# Nanobody Changes Against a Fasciclin Domain-Containing Protein

The target is a fasciclin domain-containing protein from *Polaromonas* sp.; the sequence shown may be one domain of it.

Target: MLNRRFLIIVTALTALAGCATPSNPVSVADAIAAKPQLSTLSSLLAKSGLADSLKESGPFTVFAPSNEAFAKVPAKIMEGLTSDPAKLKAVLSYHVIAGKLMAADIKNGNSKTVNGASIALAKAGDFVTVEEALVQTPDIRAGNGVVHIVDSVLLPPASR

Starting nanobody, the first parent: QVQLQESGGGLVQPGGSLRLSCAASGTTFSRSLMGWYRQAPGKERELVASIFGLGTTIYAESVEGRFTISRDNVKNTLYLQMNSLKPEDTAMYYCRDARTNSWGQGTQVTVSS

The predicted pose of the binder on its target:
Amino acid sequence: MLNRRFLIIVTALTALAGCATPSNPVSVADAIAAKPQLSTLSSLLAKSGLADSLKESGPFTVFAPSNEAFAKVPAKIMEGLTSDPAKLKAVLSYHVIAGKLMAADIKNGNSKTVNGASIALAKAGDFVTVEEALVQTPDIRAGNGVVHIVDSVLLPPASR
Amino acid sequence: QVQLQESGGGLVQPGGSLRLSCAASGTTFSRSLMGWYRQAPGKERELVASIFGLGTTIYAESVEGRFTISRDNVKNTLYLQMNSLKPEDTAMYYCRDARTNSWGQGTQVTVSS
Repeated sequence: MLNRRFLIIVTALTALAGCATPSNPVSVADAIAAKPQLSTLSSLLAKSGLADSLKESGPFTVFAPSNEAFAKVPAKIMEGLTSDPAKLKAVLSYHVIAGKLMAADIKNGNSKTVNGASIALAKAGDFVTVEEALVQTPDIRAGNGVVHIVDSVLLPPASR
Repeated sequence: QVQLQESGGGLVQPGGSLRLSCAASGTTFSRSLMGWYRQAPGKERELVASIFGLGTTIYAESVEGRFTISRDNVKNTLYLQMNSLKPEDTAMYYCRDARTNSWGQGTQVTVSS
């Protein structure tokens, strides 16, 4: 009776010692791929070839539209993006800044994207906006940058 | 920390070709997102083309099909082959290393008839 209780305690301590702490994803591409709510973006990044590019050393900031954000895009526009690889890359690269911008570091003004077009960033208290999109989940860290989940797809001026 | 130097600009007639070069020193070139930008008088600086470390390219719509960006990671050199040049391509052309946010001094391209 008493020996079985001590054996259980020792076994439990051994199991706890085997647990590993999770670490941040290696890249912003990995961070996006790990989130079910970003599965549409992850698929489009893979289709465009940008997923592998976003695994490079960076640093990168990605404004990642949720699946709900993509669901608001008219079907004709989505069809146009998915049928034209150059247009898909242009739209997806508009969501990427070459640099690391945590929400606390965001200031009102324009920043250049990897697309080359600028995006308007604004901050009011804890609210951050990117063009017309609201940042819903800021500061998802990765080894090569940061991801901010946004509630709308960003369309560059040339694609409007 | 990174030093970038452009060359290969000049005066050319419409329909002509030029090849720009950007020599990079002081860092690991092969891991950097590199790009060519241009600025015409009275206009904002705009992206012409960029290339990721693994070779994925992005082009401005106005130059797609006419310009080709490439890199030589052994020589630490970025290139822009410009074909079918138009007067609208007249600008100062700049090389950029996005990892360090470093810019070259620029090389002038003038396309005139």

Residues are numbered straight along each chain, not by an antibody scheme. The structures and binding effects below are all computed: plausible estimates from a structure prediction model, with nothing measured in a laboratory.

## T57H

T57 sits in CDR2, the second of the nanobody's three binding loops. Its backbone hydrogen-bonds to K89, on a helix of the target. What is the expected binding outcome of changing T to H at position 57?

Probably diminished binding, by a wide margin, so the parent stays. The model doesn't settle on a reliable placement for H57, so its contacts can't be read. One possible reason is size: H is bulkier than T, and the space beside K89 may be limited.

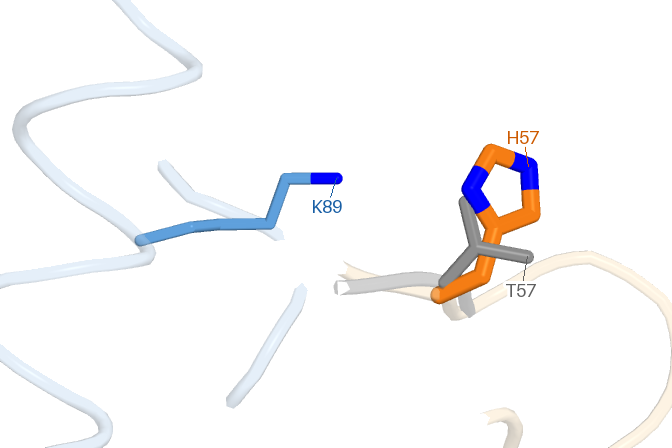
T57H laid onto the earlier design's pose, with the old side chain in gray, the new one in orange and target residue K89 in blue. Each close-up shows one of several predicted models, with close polar atoms joined by dashes; the text counts only contacts that most of the models share.

## R96F

R96 is in CDR3, the third binding loop, and makes only a marginal contact with the target's A98. R to F at position 96: keep or toss, binding-wise?

Either. Binding is predicted to be about the same, and the parent is kept. F96 has no lasting contact with the target in the model. Since R96 had little contact to lose, a neutral result is reasonable.

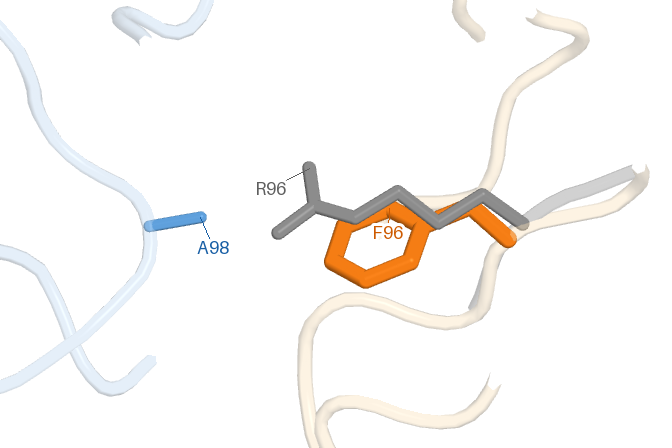
Close-up of R96F, with target residue A98.

## R31K

R31, in CDR1, hydrogen-bonds through its backbone to S57 in a loop of the target. Would you be able to tell me whether R to K at position 31 damages the interface between this binder and the target?

Yes, binding likely suffers, and the change is dropped. The mutant's predicted placement is too uncertain to show what K31 touches. Both side chains are long and positively charged, so simple chemistry doesn't explain the loss.

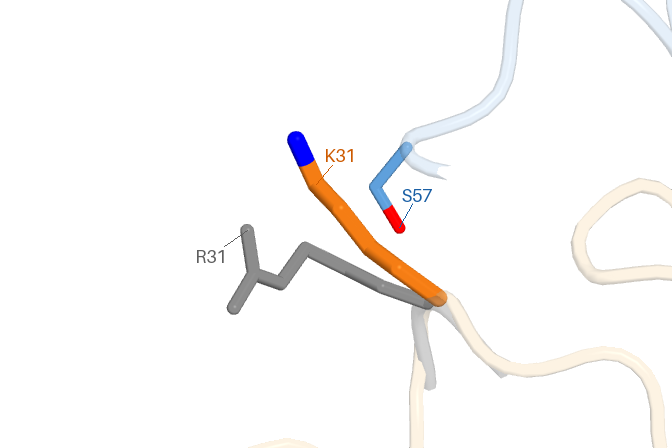
R31K laid onto the earlier design's pose, with target residue S57.

## G53N

G53 lies in CDR2, where its backbone hydrogen-bonds to the target's E56. G has no side chain beyond a hydrogen. What is the expected binding outcome of changing G to N at position 53?

Probably diminished binding; the parent stands. The model gives no dependable view of N53 at the interface. The likely problem is the added bulk at a spot where the parent has almost none.

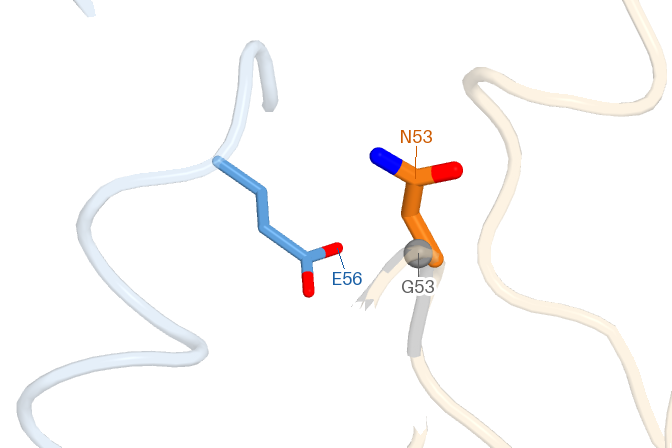
Close-up of G53N, with target residue E56.

## G53Q

The same G53, with the same backbone bond to E56, now takes a longer side chain. G to Q at position 53: keep or toss, binding-wise?

Toss; binding is predicted to worsen greatly. Again the contacts can't be read with confidence. Q carries the same polar amide group as N on a longer chain, and its predicted loss is larger, which fits the idea that this position has little room.

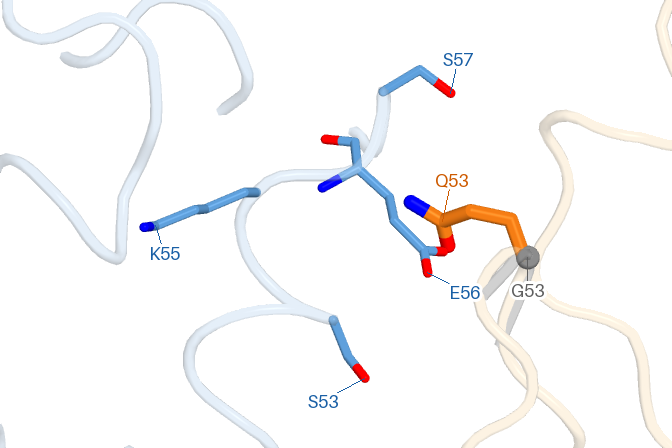
G53Q laid onto the earlier design's pose, with target residues S53, K55, E56 and S57.

## T57W

Back at T57, whose backbone bonds to the target's K89, the replacement is now a large aromatic residue. Would you be able to tell me whether T to W at position 57 damages the interface?

Yes, binding likely suffers badly, and the parent is unchanged. No trustworthy placement emerges for W57. H and W differ in polarity, but both are larger than T, so size remains the simplest explanation for both losses.

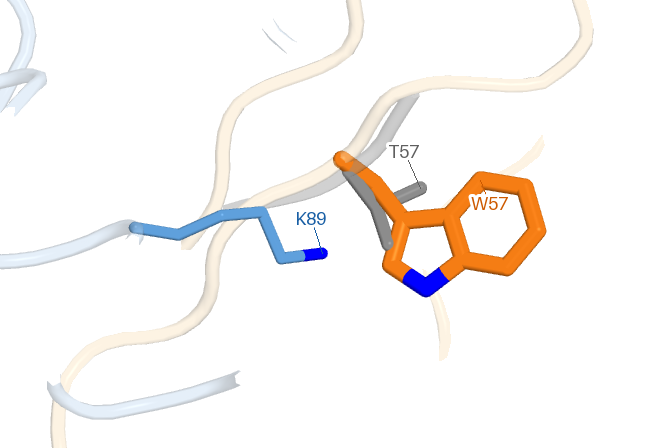
T57W laid onto the earlier design's pose, with target residue K89.

## F52D

F52, in CDR2, nestles against five target residues: L50, S53, E56, F60 and V114. Three of them, L50, F60 and V114, are nonpolar. What is the expected binding outcome of changing F to D at position 52?

Probably much diminished binding, so F52 stays. The model can't place D52 reliably. D is small and negatively charged: it gives up the aromatic surface that suits the nonpolar residues, and it would bring a like charge towards E56.

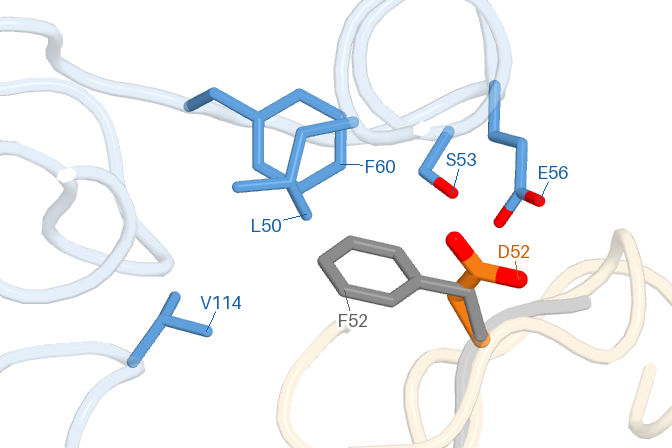
F52D laid onto the earlier design's pose, with target residues L50, S53, E56, F60 and V114.

## L54R

L54, also in CDR2, meets the target's E56 twice over, with a backbone hydrogen bond and side-chain packing. L to R at position 54: keep or toss, binding-wise?

Keep; binding is predicted to improve, and the mutant becomes the new parent. R54 retains both the backbone bond and the packing against E56. The contacts look alike, so the gain may come from charge: R is positive, E56 negative.

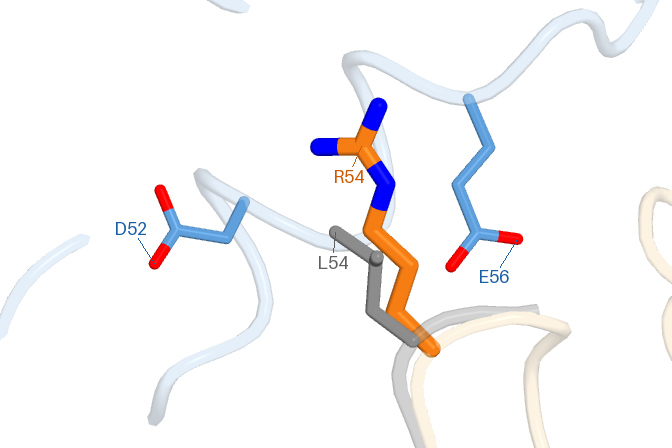
Close-up of L54R, with target residues D52 and E56.

## T57A

In the new parent, T57 still hydrogen-bonds through its backbone to K89. This time the side chain shrinks. Would you be able to tell me whether T to A at position 57 damages the interface?

No, binding likely holds at about the same level, though the change isn't carried forward. A57 makes only slight contact with K89, and the backbone bond is no longer seen. The side chain's hydroxyl therefore seems dispensable. Small residues are tolerated here in the model, while H and W are not.

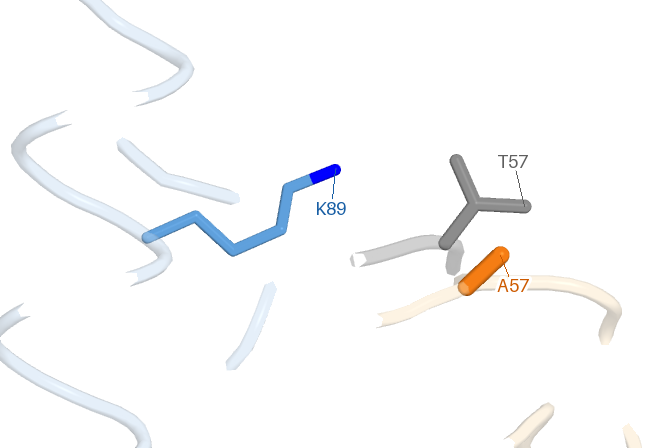
Close-up of T57A, with target residue K89.

## R31K, now alongside R54

This change was tried earlier, but the parent now has R54 instead of L54. R31 now only grazes the target's E56 and S57. What is the expected binding outcome of changing R to K at position 31 in this setting?

Probably improved binding, so K31 joins the parent. K31 grazes the same two residues, and the contacts don't explain the gain. The same change was predicted to hurt when position 54 was L, so its effect seems to depend on its surroundings.

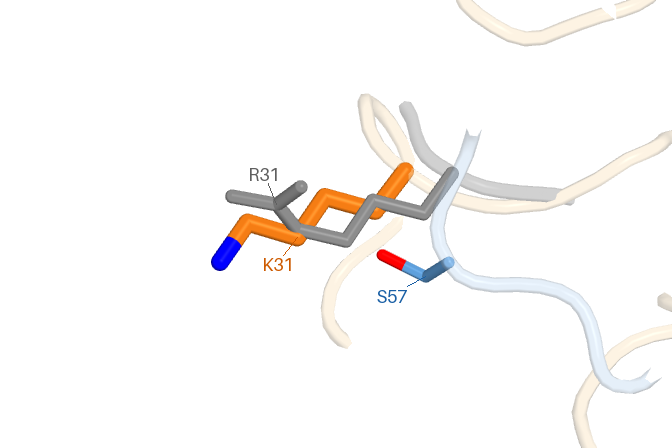
Close-up of R31K in the parent carrying R54, with target residue S57.

## F52Y

F52 still packs against L50, S53, E56, F60 and V114 of the target. Y keeps the aromatic ring and adds a hydroxyl. F to Y at position 52: keep or toss, binding-wise?

Toss; binding is predicted to worsen sharply. The position of Y52 is too unsure for its contacts to be described. As with D, the change puts a polar group into a largely nonpolar setting, and here even an intact ring doesn't rescue the prediction.

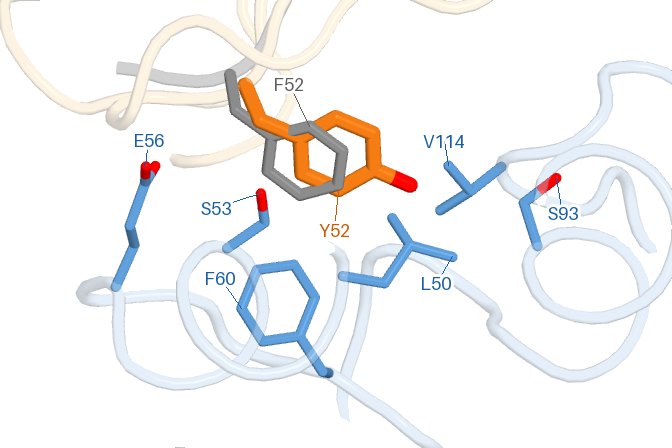
F52Y laid onto the earlier design's pose, with target residues L50, S53, E56, F60, S93 and V114.

## R99F

R99, in CDR3, lightly brushes the target's S57, G58 and P59. Would you be able to tell me whether R to F at position 99 damages the interface between this binder and the target?

No, it likely benefits binding, and by a large step; F99 enters the parent. It packs against G58, P59, F60 and A98 of the target, a mostly nonpolar surface that suits an aromatic side chain. Elsewhere, the binder's Y37 and R96 now pack on the target's K112, while R45 loses its backbone bond to that residue.

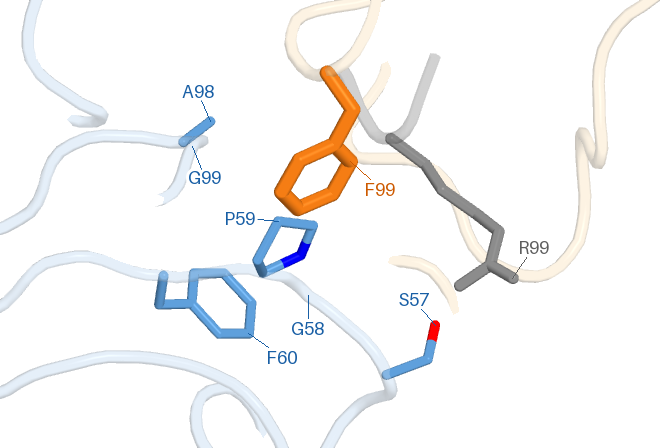
Close-up of R99F, with target residues S57, G58, P59, F60, A98 and G99.

## R54N

R54 holds E56 through a backbone hydrogen bond and packing. N is shorter, polar and uncharged. What is the expected binding outcome of changing R to N at position 54?

Probably much diminished binding; R54 remains. N54 keeps both contacts with E56 and even adds a hydrogen bond to the target's S53, so counting contacts would mislead here. The loss of positive charge beside E56 is a plausible cause.

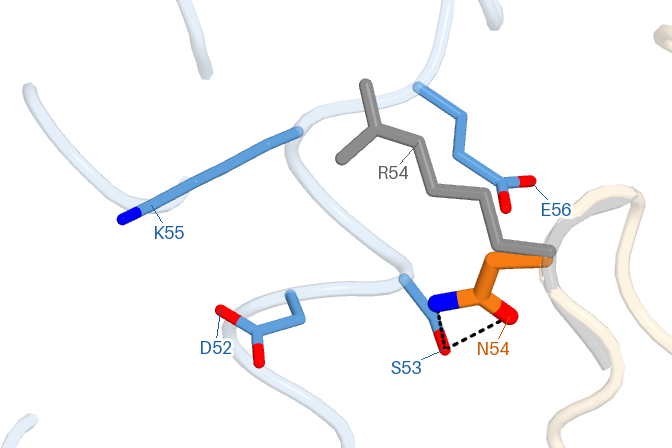
Close-up of R54N, with target residues D52, S53, K55 and E56.

## F99A

F99 packs against G58, P59, F60 and A98. A is also nonpolar but far smaller. F to A at position 99: keep or toss, binding-wise?

Toss; binding is predicted to fall steeply. A99 only skims S57, G58 and P59. K31 gains a backbone bond to S57, but packing disappears elsewhere: Y37 and R96 from K112, and I58 from K89. Without the ring, too little nonpolar surface probably remains.

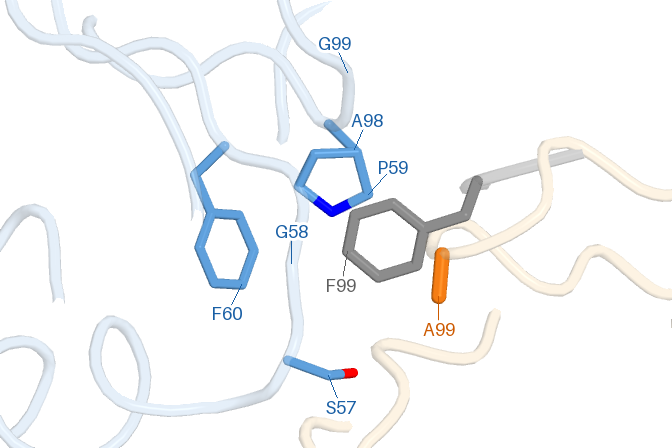
Close-up of F99A, with target residues S57, G58, P59, F60, A98 and G99.

## A98W

The binder's A98, next to F99 in CDR3, makes slight contact with a target residue that is also A98. Would you be able to tell me whether W in place of the binder's A98 damages the interface?

Yes, binding likely suffers heavily, so the parent keeps its A. W98 does pack on the target's A98, T113 and V114. However, Y37 and R96 lose their packing on K112, and I58 loses its packing on K89. The bulky ring may gain its own contacts at its neighbors' expense.

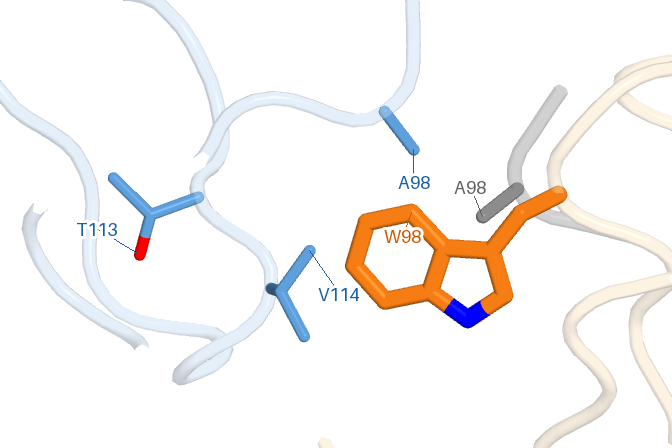
Close-up of A98W, with target residues A98, T113 and V114.

## A98H

The binder's A98 still lightly touches the target's A98. H is smaller than W but larger than A. What is the expected binding outcome of changing A to H at position 98?

Probably diminished binding, though less drastically than with W. H98 has the same slight contact as before, while Y37 and R96 again lose their packing on K112. Extra size at this position is a likely cause in both mutants.

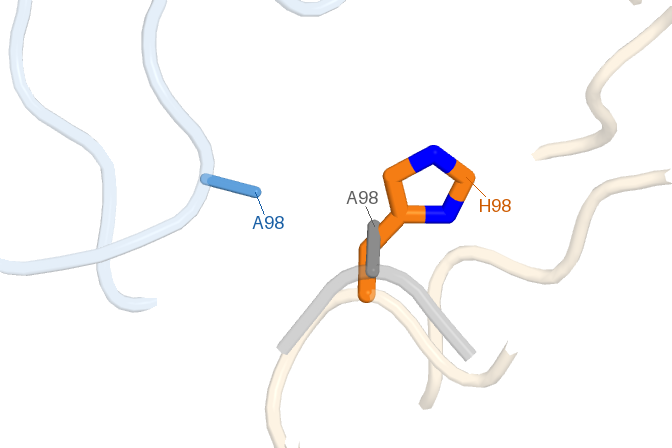
Close-up of A98H, with target residue A98.

## F99K

F99 packs on G58, P59, F60 and A98 of the target. K is long and positively charged. F to K at position 99: keep or toss, binding-wise?

Toss; binding is predicted to worsen considerably. K99 only skims S57 and G58, and R96 no longer packs on K112. A charged, flexible chain is probably a poor match for this mostly nonpolar surface, as the original R99 also suggested.

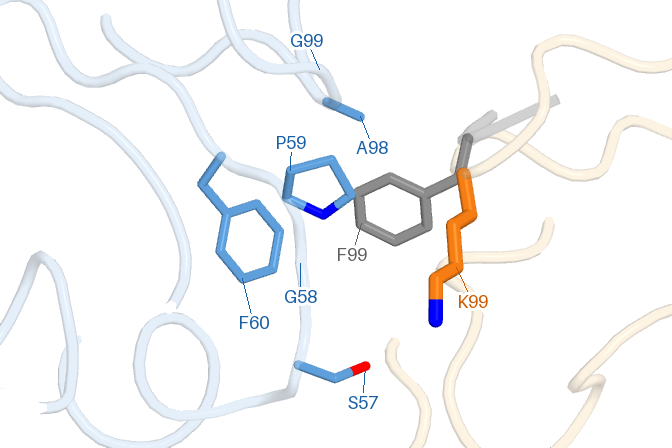
Close-up of F99K, with target residues S57, G58, P59, F60, A98 and G99.

## The resulting design

The best design carries three changes from the start: R31K, L54R and R99F. Its binding is predicted to be far better than the starting nanobody's, and its modelled interface is confident.

Best design: QVQLQESGGGLVQPGGSLRLSCAASGTTFSKSLMGWYRQAPGKERELVASIFGRGTTIYAESVEGRFTISRDNVKNTLYLQMNSLKPEDTAMYYCRDAFTNSWGQGTQVTVSS

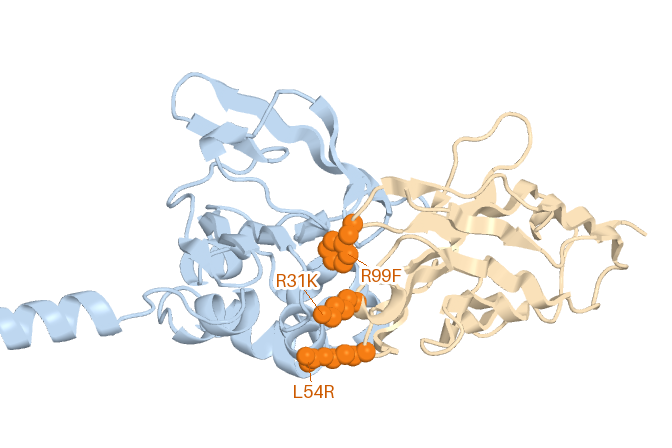
The whole complex, with the target in pale blue, the binder in pale orange and the side chains that differ from the start as orange spheres.

## What this target wants from a binder

The predictions favor a nonpolar, aromatic core. At position 52, F suits the target's L50, F60 and V114, and both polar replacements, D and Y, are expected to cost a lot. At position 99, F covers G58, P59, F60 and A98; R, K and A all fare much worse in the model.

Beside the target's E56, the predictions favor a positive side chain at position 54. R does better than L or N, although all three keep similar contacts with E56, so charge is an inference rather than something the contacts prove.

Other positions call for restraint. Position 53 is best left as G, since N and Q are both predicted to hurt. Position 57 accepts T or A but not H or W. Position 98 favors A, because H and W both coincide with lost packing on K112.

Two positions call for caution. K at position 31 is favored only with R54 present, for reasons the contacts don't reveal. R96 looked replaceable early on, but it packs on K112 in the best design and hasn't been retested there.

Overall, the model favors nonpolar aromatics at 52 and 99, positive charge at 54, and small residues at 53, 57 and 98. It also warns that a new contact, such as those made by W98 or N54, doesn't guarantee better binding.